Side-chain changes in a minibinder against an IRF domain protein

The target was an IRF tryptophan pentad repeat domain-containing protein from Euteleostomi, possibly a single domain of it.

Target sequence: MSGSSGNGKLRQWLIEQVDTGKYPGLVWEDRERTVFHIPWKHAGKQDYNRDEDAALFKAWALFKGKYREGIDKPDPPTWKTRLRCALNKSSDFEELVGRSQLDVSEPFKVYRVIPDGTKREICIYIYIYIYIYIYIYKLR

Starting binder, a helical minibinder of 68 residues: PSRFERLYEAFRHLMRKYGVSDEEARRRYERALRIARRRGGGDEAETFNEAFDIVHRYAVKAARRAAQ

Predicted structure:
């Protein structure tokens, strides 16, 4: 039986979602499919639409088995948090922070896909994320 | 301590490592909280995540400056 738990599957899953083109704003920037935009609207924006703006996050929760349609209570903030954390810990995706635009009318983050099979140095971005995460959740 | 307090302490510790004073770290954290509260729209989880992300990005910039 397949071991598709979804935990180690963010790379394949997210690339497939960008490829399908079914989430407005979730698009490749280049033909080589190395950089994509992911919509990242804040819950505090006046034009925030829960069904539309949380659709990708819901799909990740469904794929990971963390949300069961019709059984679990919908919780879009939790869905967003899960994908946020997965991206921040991923060695397959690097946010191009200087290109992300979070203070515009249609906010988005920009990510680069790290080539599969490439050995990676621990980049400062991931190192600092993990440092803060451990400090918050590892009590002494 | 609340997770906001732990976030501040983690950030302050990193800022010391990268040569940023405690006072500057506090000002940056307070600014991050102000922005995060606006973005979160009253949701504590969203507010925390936004604050985390803002100080994370600043810490990365500070680390890169220290490496020059």
């Amino acid at each position: 039986m397949s071991g598709s738990s979804g935990n180690g599957k963010l790379r394949q899953w997210l690339i497939e979602q960008v490829d399908t083109g079914k989430y407005p704003g979730l698009v490749w920037e280049d033909r080589e499919r190395t950089v994509f935009h992911i919509p990242w609207k804040h819950a505090g924006k006046q034009d925030y639409n829960r069904d539309e703006d949380a659709a990708l996050f819901k799909a990740w929760a469904l794929f990971k088995g963390k949300y069961r349609e019709g059984i679990d209570k919908p919780d879009p903030p939790t869905w967003k948090t899960r994908l946020r954390c997965a991206l921040n810990k991923s060695s397959d995706f690097e946010e191009l922070v200087g290109r992300s635009q979070l203070d515009v009318s249609e906010p988005f983050k920009v990510y680069r896909v790290i080539p599969d099979g490439t050995k990676r140095e621990i980049c400062i971005y991931i190192y600092i994320y993990i440092y803060i995460y451990i400090y918050i959740y590892k009590l002494r | 301590p609340s997770r906001f307090e732990r976030l501040y302490e983690a950030f302050r510790h990193l800022m010391r490592k990268y040569g940023v004073s405690d006072e500057e770290a506090r000002r940056r954290y307070e600014r991050a909280l102000r922005i995060a509260r606006r973005r979160g729209g009253g949701d504590e989880a969203e507010t925390f995540n936004e604050a985390f992300d803002i100080v994370h990005r600043y810490a990365v910039k500070a680390a890169r400056r220290a490496a020059q």

The site on the target had two parts. One was a helix rich in isoleucine and tyrosine, including the stretch from I124 to Y137. The other was a more polar surface around H42, K80, R84, E95 and K109.

All structures and outcomes here came from computation, and none from experiment. Each design made one change to the best binder so far, called the parent, and was compared with it.

Design 1. Relative to the parent, F48Y was predicted to bind far worse. In the parent, F48 on the binder's third helix rested against target I136. Tyrosine adds a hydroxyl that may have been costly in this nonpolar contact, although the variant could not be placed reliably enough to confirm that.

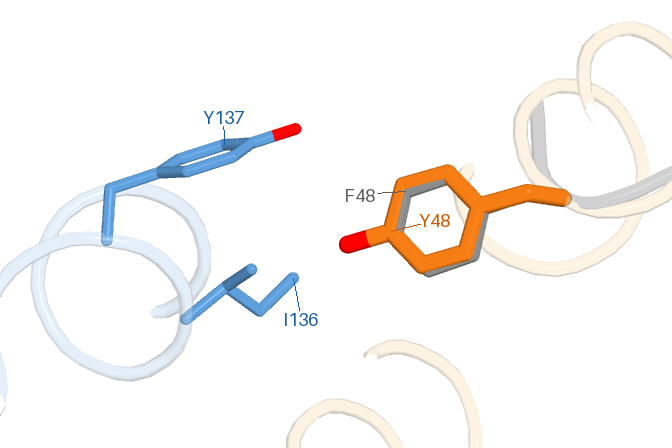
F48Y overlaid on the parent's pose near target I136 and Y137, with the old side chain gray, the new one orange and target residues blue. Each close-up shows one of several predicted models, with close polar atoms joined by dashes; the discussion ignores those that don't recur across predictions.

Design 2. In terms of modelled binding, E46D made the binder inferior to the parent. E46, on the third helix, had formed a salt bridge with target K80. The shorter aspartate kept it, touched target H42 and hydrogen-bonded to the backbone of target A43. Elsewhere, binder R38 and F52 gained contacts with target D103 and Y133, respectively, while binder D53 lost its packing against target R84. That loss may have mattered, but the contacts did not clearly explain the decline.

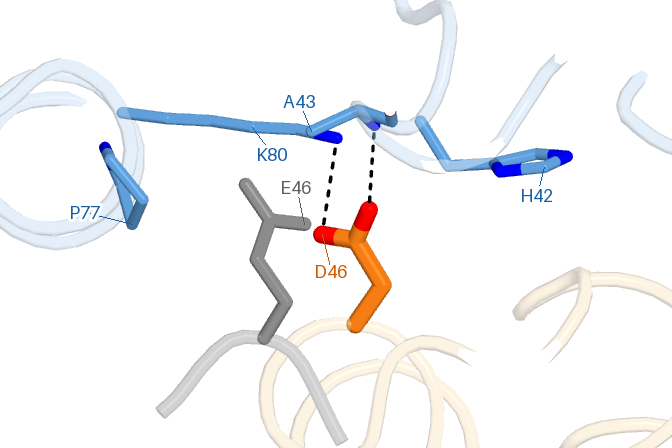
E46D with target H42, A43, P77 and K80.

Design 3. The computed effect of D53E on target engagement was a large reduction. D53, on the binder's third helix, had lain against target R84 and formed a salt bridge with it. The variant had no dependable pose. Since glutamate keeps the charge, its extra length was the likely problem.

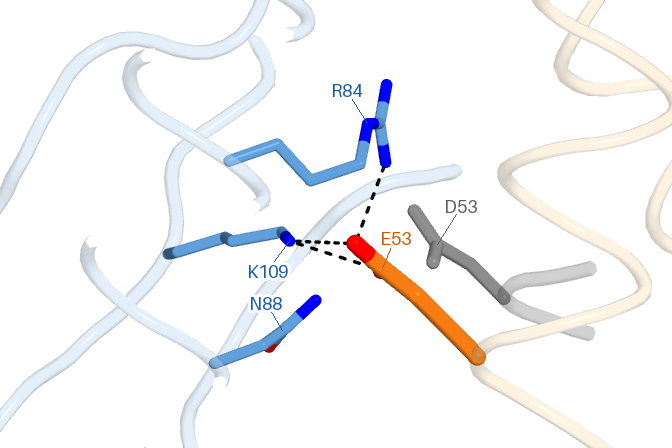
D53E with target R84, N88 and K109.

Design 4. The predicted grip of the Y18Q variant on the target loosened greatly, and its placement was uncertain. Y18, on the binder's first helix, had only grazed target I124, Y127 and I128. Such light contact did not explain the loss; perhaps the ring also supported the binder's own fold.

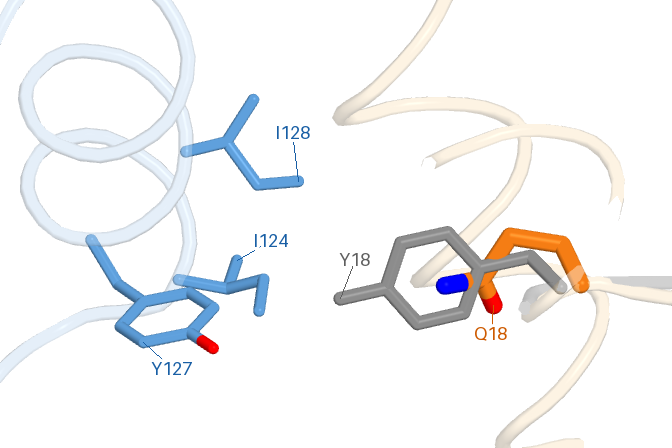
Y18Q overlaid on the parent's pose, with target I124, Y127 and I128.

Design 5. Consider R6N. Relative to the parent, its expected affinity was sharply lowered. R6, on the binder's first helix, had leaned on target I136 and hydrogen-bonded to that residue's backbone. No trustworthy pose emerged for the variant, but asparagine was plausibly too short to do both jobs.

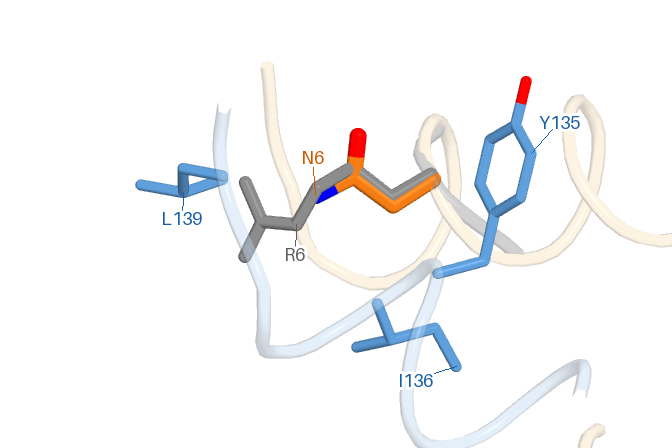
R6N overlaid on the parent's pose, with target Y135, I136 and L139.

Design 6. Next came D53Y. It hurt predicted binding and left the binding mode unresolved. Tyrosine could not replace the salt bridge from binder D53 to target R84. Together with D53E, this suggested that the position needed both a negative charge and a short side chain.

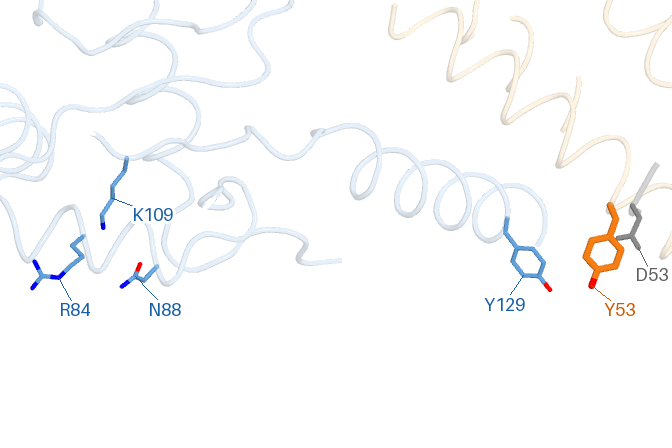
D53Y with target R84, N88, K109 and Y129.

Design 7. Relative to the parent, F52Y was computed to bind worse. F52, on the binder's third helix, had nestled among target Y129, I132 and I136. The variant's contacts could not be assigned, but as at position 48, a hydroxyl may have been unwelcome in largely hydrophobic surroundings.

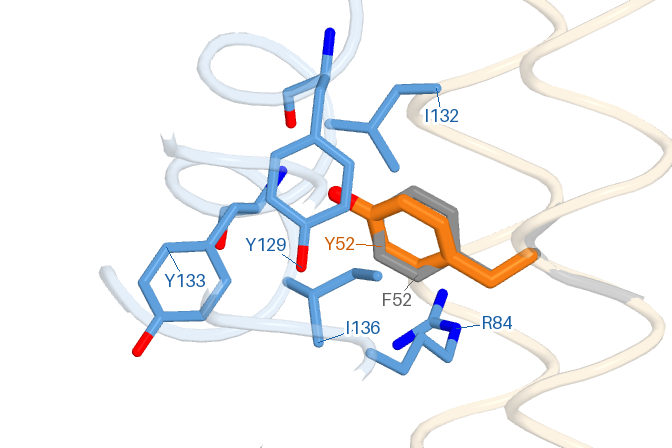
F52Y overlaid on the parent's pose, with target R84, Y129, I132, Y133 and I136.

Design 8. For predicted binding, L7Y made the binder far inferior to the parent. L7, on the first helix, was another residue that had pressed against target I136. The variant found no well-defined position, possibly because a bulky ring did not fit where several binder side chains converged.

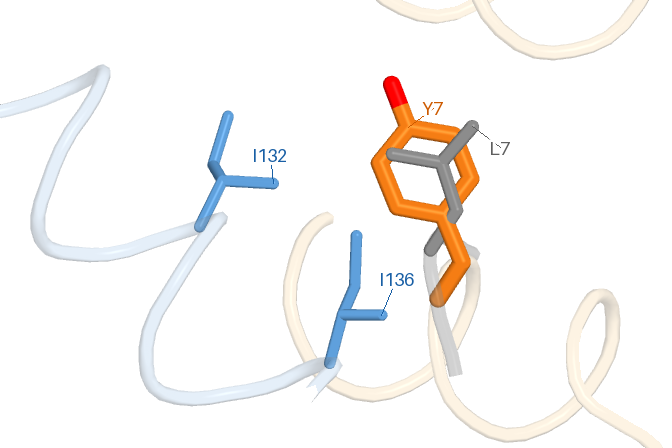
L7Y overlaid on the parent's pose, with target I132 and I136.

Design 9. With R38E, modelled engagement of the target was reduced. R38, on the binder's second helix, had merely brushed target G44, and the variant gave no reliable pose, so the contacts offered no explanation. Reversing the charge may have altered longer-range electrostatics.

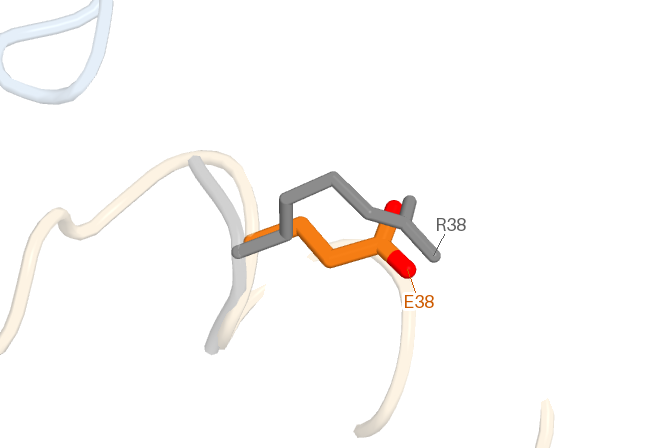
R38E overlaid on the parent's pose, with no target residue near enough to be drawn.

Design 10. The computed grip of the R57L variant on the target tightened. R57, on the binder's third helix, had formed a salt bridge with target E95 and touched V97, but it also sat near the target's positive K109. Leucine lay against target E94 instead, and removing the repulsion may have outweighed losing the bridge. The second helix changed partners too: binder I35 met target V97, and binder R39 left target D103 to pair with E95 and hydrogen-bond to the V97 backbone. Hydrogen bonds from binder K17 to target Y127 and from binder N49 to target T81 were lost. The R57L design became the parent.

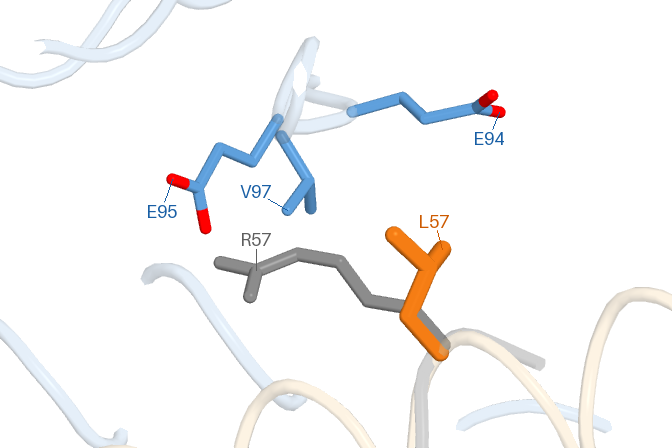
R57L with target E94, E95 and V97, the earlier binder overlaid on the new pose.

Design 11. Consider H56N. Relative to the new parent, its predicted affinity was greatly raised. H56, on the binder's third helix, had contacted target N88, Y125, I128 and Y129, with hydrogen bonds to N88 and the Y125 backbone. Asparagine simply hydrogen-bonded to the backbone of target N88. Binder D53 stopped packing against that residue, and binder R64 lost a salt bridge to target E121 and came near the like-charged target R112. These contacts did not account for the gain, though a smaller residue may have let the helix seat more comfortably. H56N was carried forward, making R57L/H56N the parent.

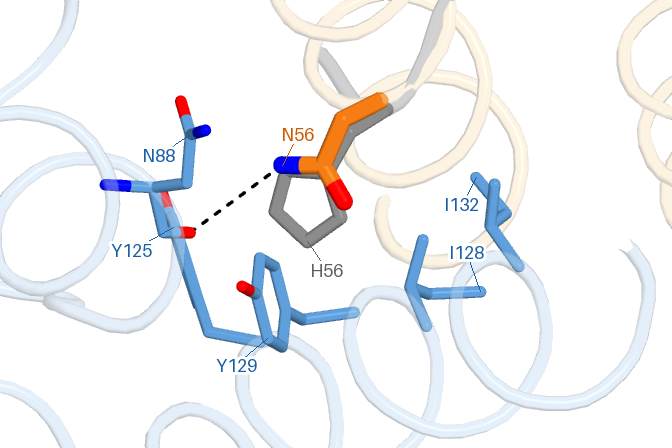
H56N with target N88, Y125, I128, Y129 and I132.

Design 12. Next came L57E. It badly hurt modelled binding. Binder L57 had rested against target E94 and E95, so glutamate would have brought a negative charge next to acidic residues. Repulsion was a reasonable inference, although the variant's pose was uncertain.

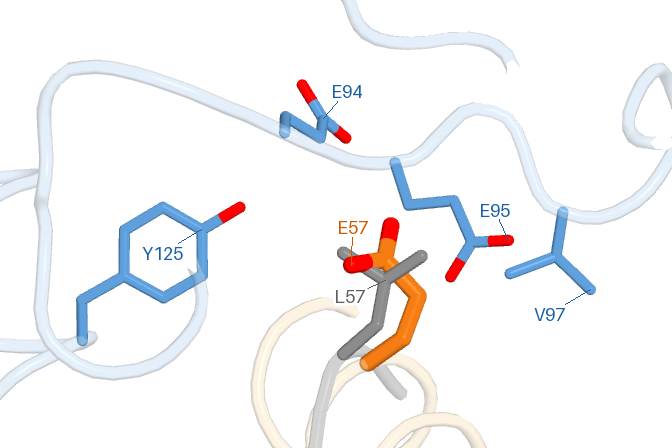
L57E with target E94, E95, V97 and Y125.

Design 13. Relative to the parent, R39L was expected to bind far worse. R39, on the binder's second helix, had paired with target E95, hydrogen-bonded to the V97 backbone and touched L102, while lying close to target K109. The variant could not be placed with confidence. In contrast to position 57, arginine's polar bonds here were apparently worth more than relief from a nearby positive charge.

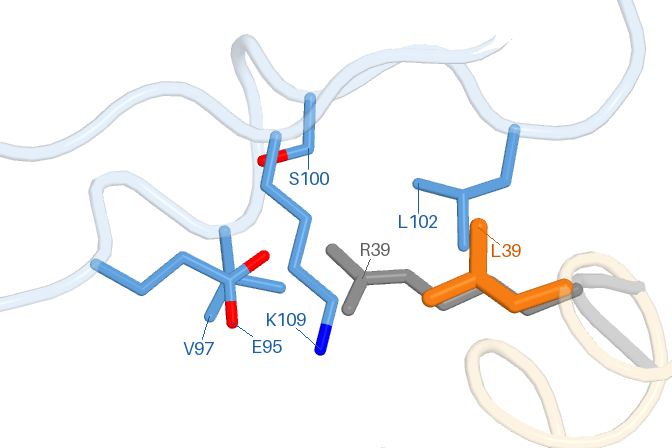
R39L overlaid on the parent's pose, with target E95, V97, S100, L102 and K109.

Design 14. In terms of computed binding, N49D left the binder about on par with the parent. N49, on the third helix, had packed against target R84. Aspartate kept that contact and added a salt bridge and a backbone hydrogen bond with R84, while binder F52 reached target Y133. The cost of stripping water from the charges may have offset these additions. The change was not kept.

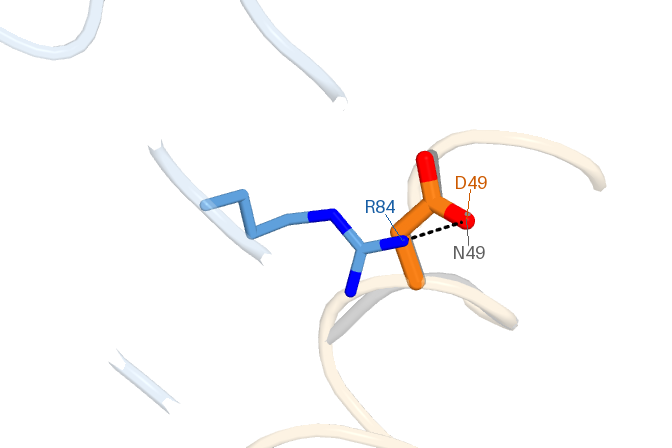
N49D with target R84.

Design 15. The effect of L57R on predicted engagement was a steep reduction. It replaced the leucine beside target E94 and E95 with the original arginine, leaving H56N as the only difference from the start, and no clear pose resulted. Repulsion from target K109 may have returned. Leucine evidently still mattered with N56 in place.

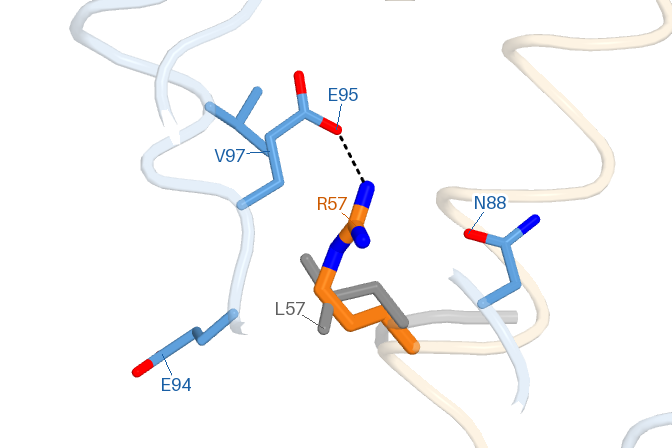
L57R with target N88, E94, E95 and V97.

Design 16. The modelled grip of the N56D variant on the target loosened severely, with no settled pose. Binder N56 had hydrogen-bonded to the backbone of target N88. Aspartate is almost the same size, but its charged side chain cannot donate a hydrogen bond. Either the missing donor or a charge beside the target's hydrophobic helix could have caused the loss.

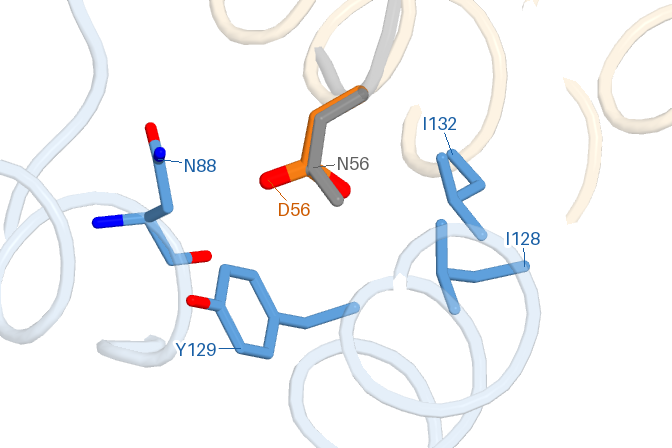
N56D overlaid on the parent's pose, with target N88, I128, Y129 and I132.

The best design overall was R57L/H56N, which was predicted to bind far better than the starting binder and had a confidently modelled interface.

Final sequence: PSRFERLYEAFRHLMRKYGVSDEEARRRYERALRIARRRGGGDEAETFNEAFDIVNLYAVKAARRAAQ

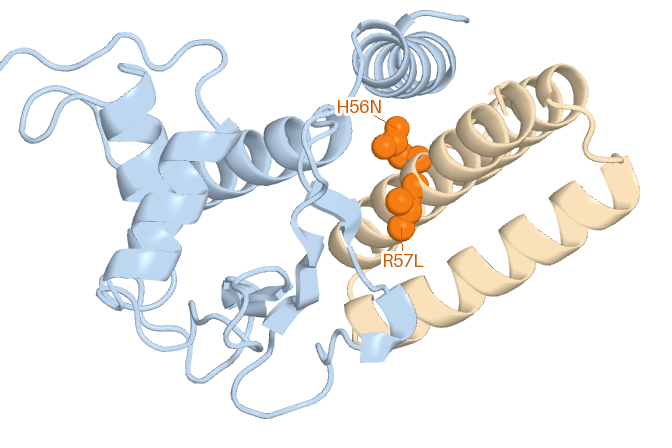
The final complex, with the target pale blue, the binder pale orange and the side chains changed by R57L/H56N as orange spheres.

Against the target's isoleucine- and tyrosine-rich helix, the predictions favored a closely fitted, mostly nonpolar face. Binder R6, L7, F48 and F52 gathered around target I136, while the untested binder residues A10, L14, A59 and V60 continued along the helix. Phenylalanine was preferred to tyrosine at 48 and 52, as was leucine at 7. The long arginine at 6 and the aromatic ring at 18 were also worth keeping.

On the polar surface, the predictions favored a short acid at binder position 53 for target R84 and K109, and arginine at 39 for target E95 and the V97 backbone. They also favored a small neutral amide at 56 for the backbone of target N88, and uncharged leucine at 57, where the target presented both acidic and basic neighbors. They argued against a charge of either sign at 57, an acid at 38 or 56, a larger residue at 53 and a shorter acid at 46. An added salt bridge at 49 brought no clear predicted benefit, so fit and local charge appeared to matter more than extra contacts.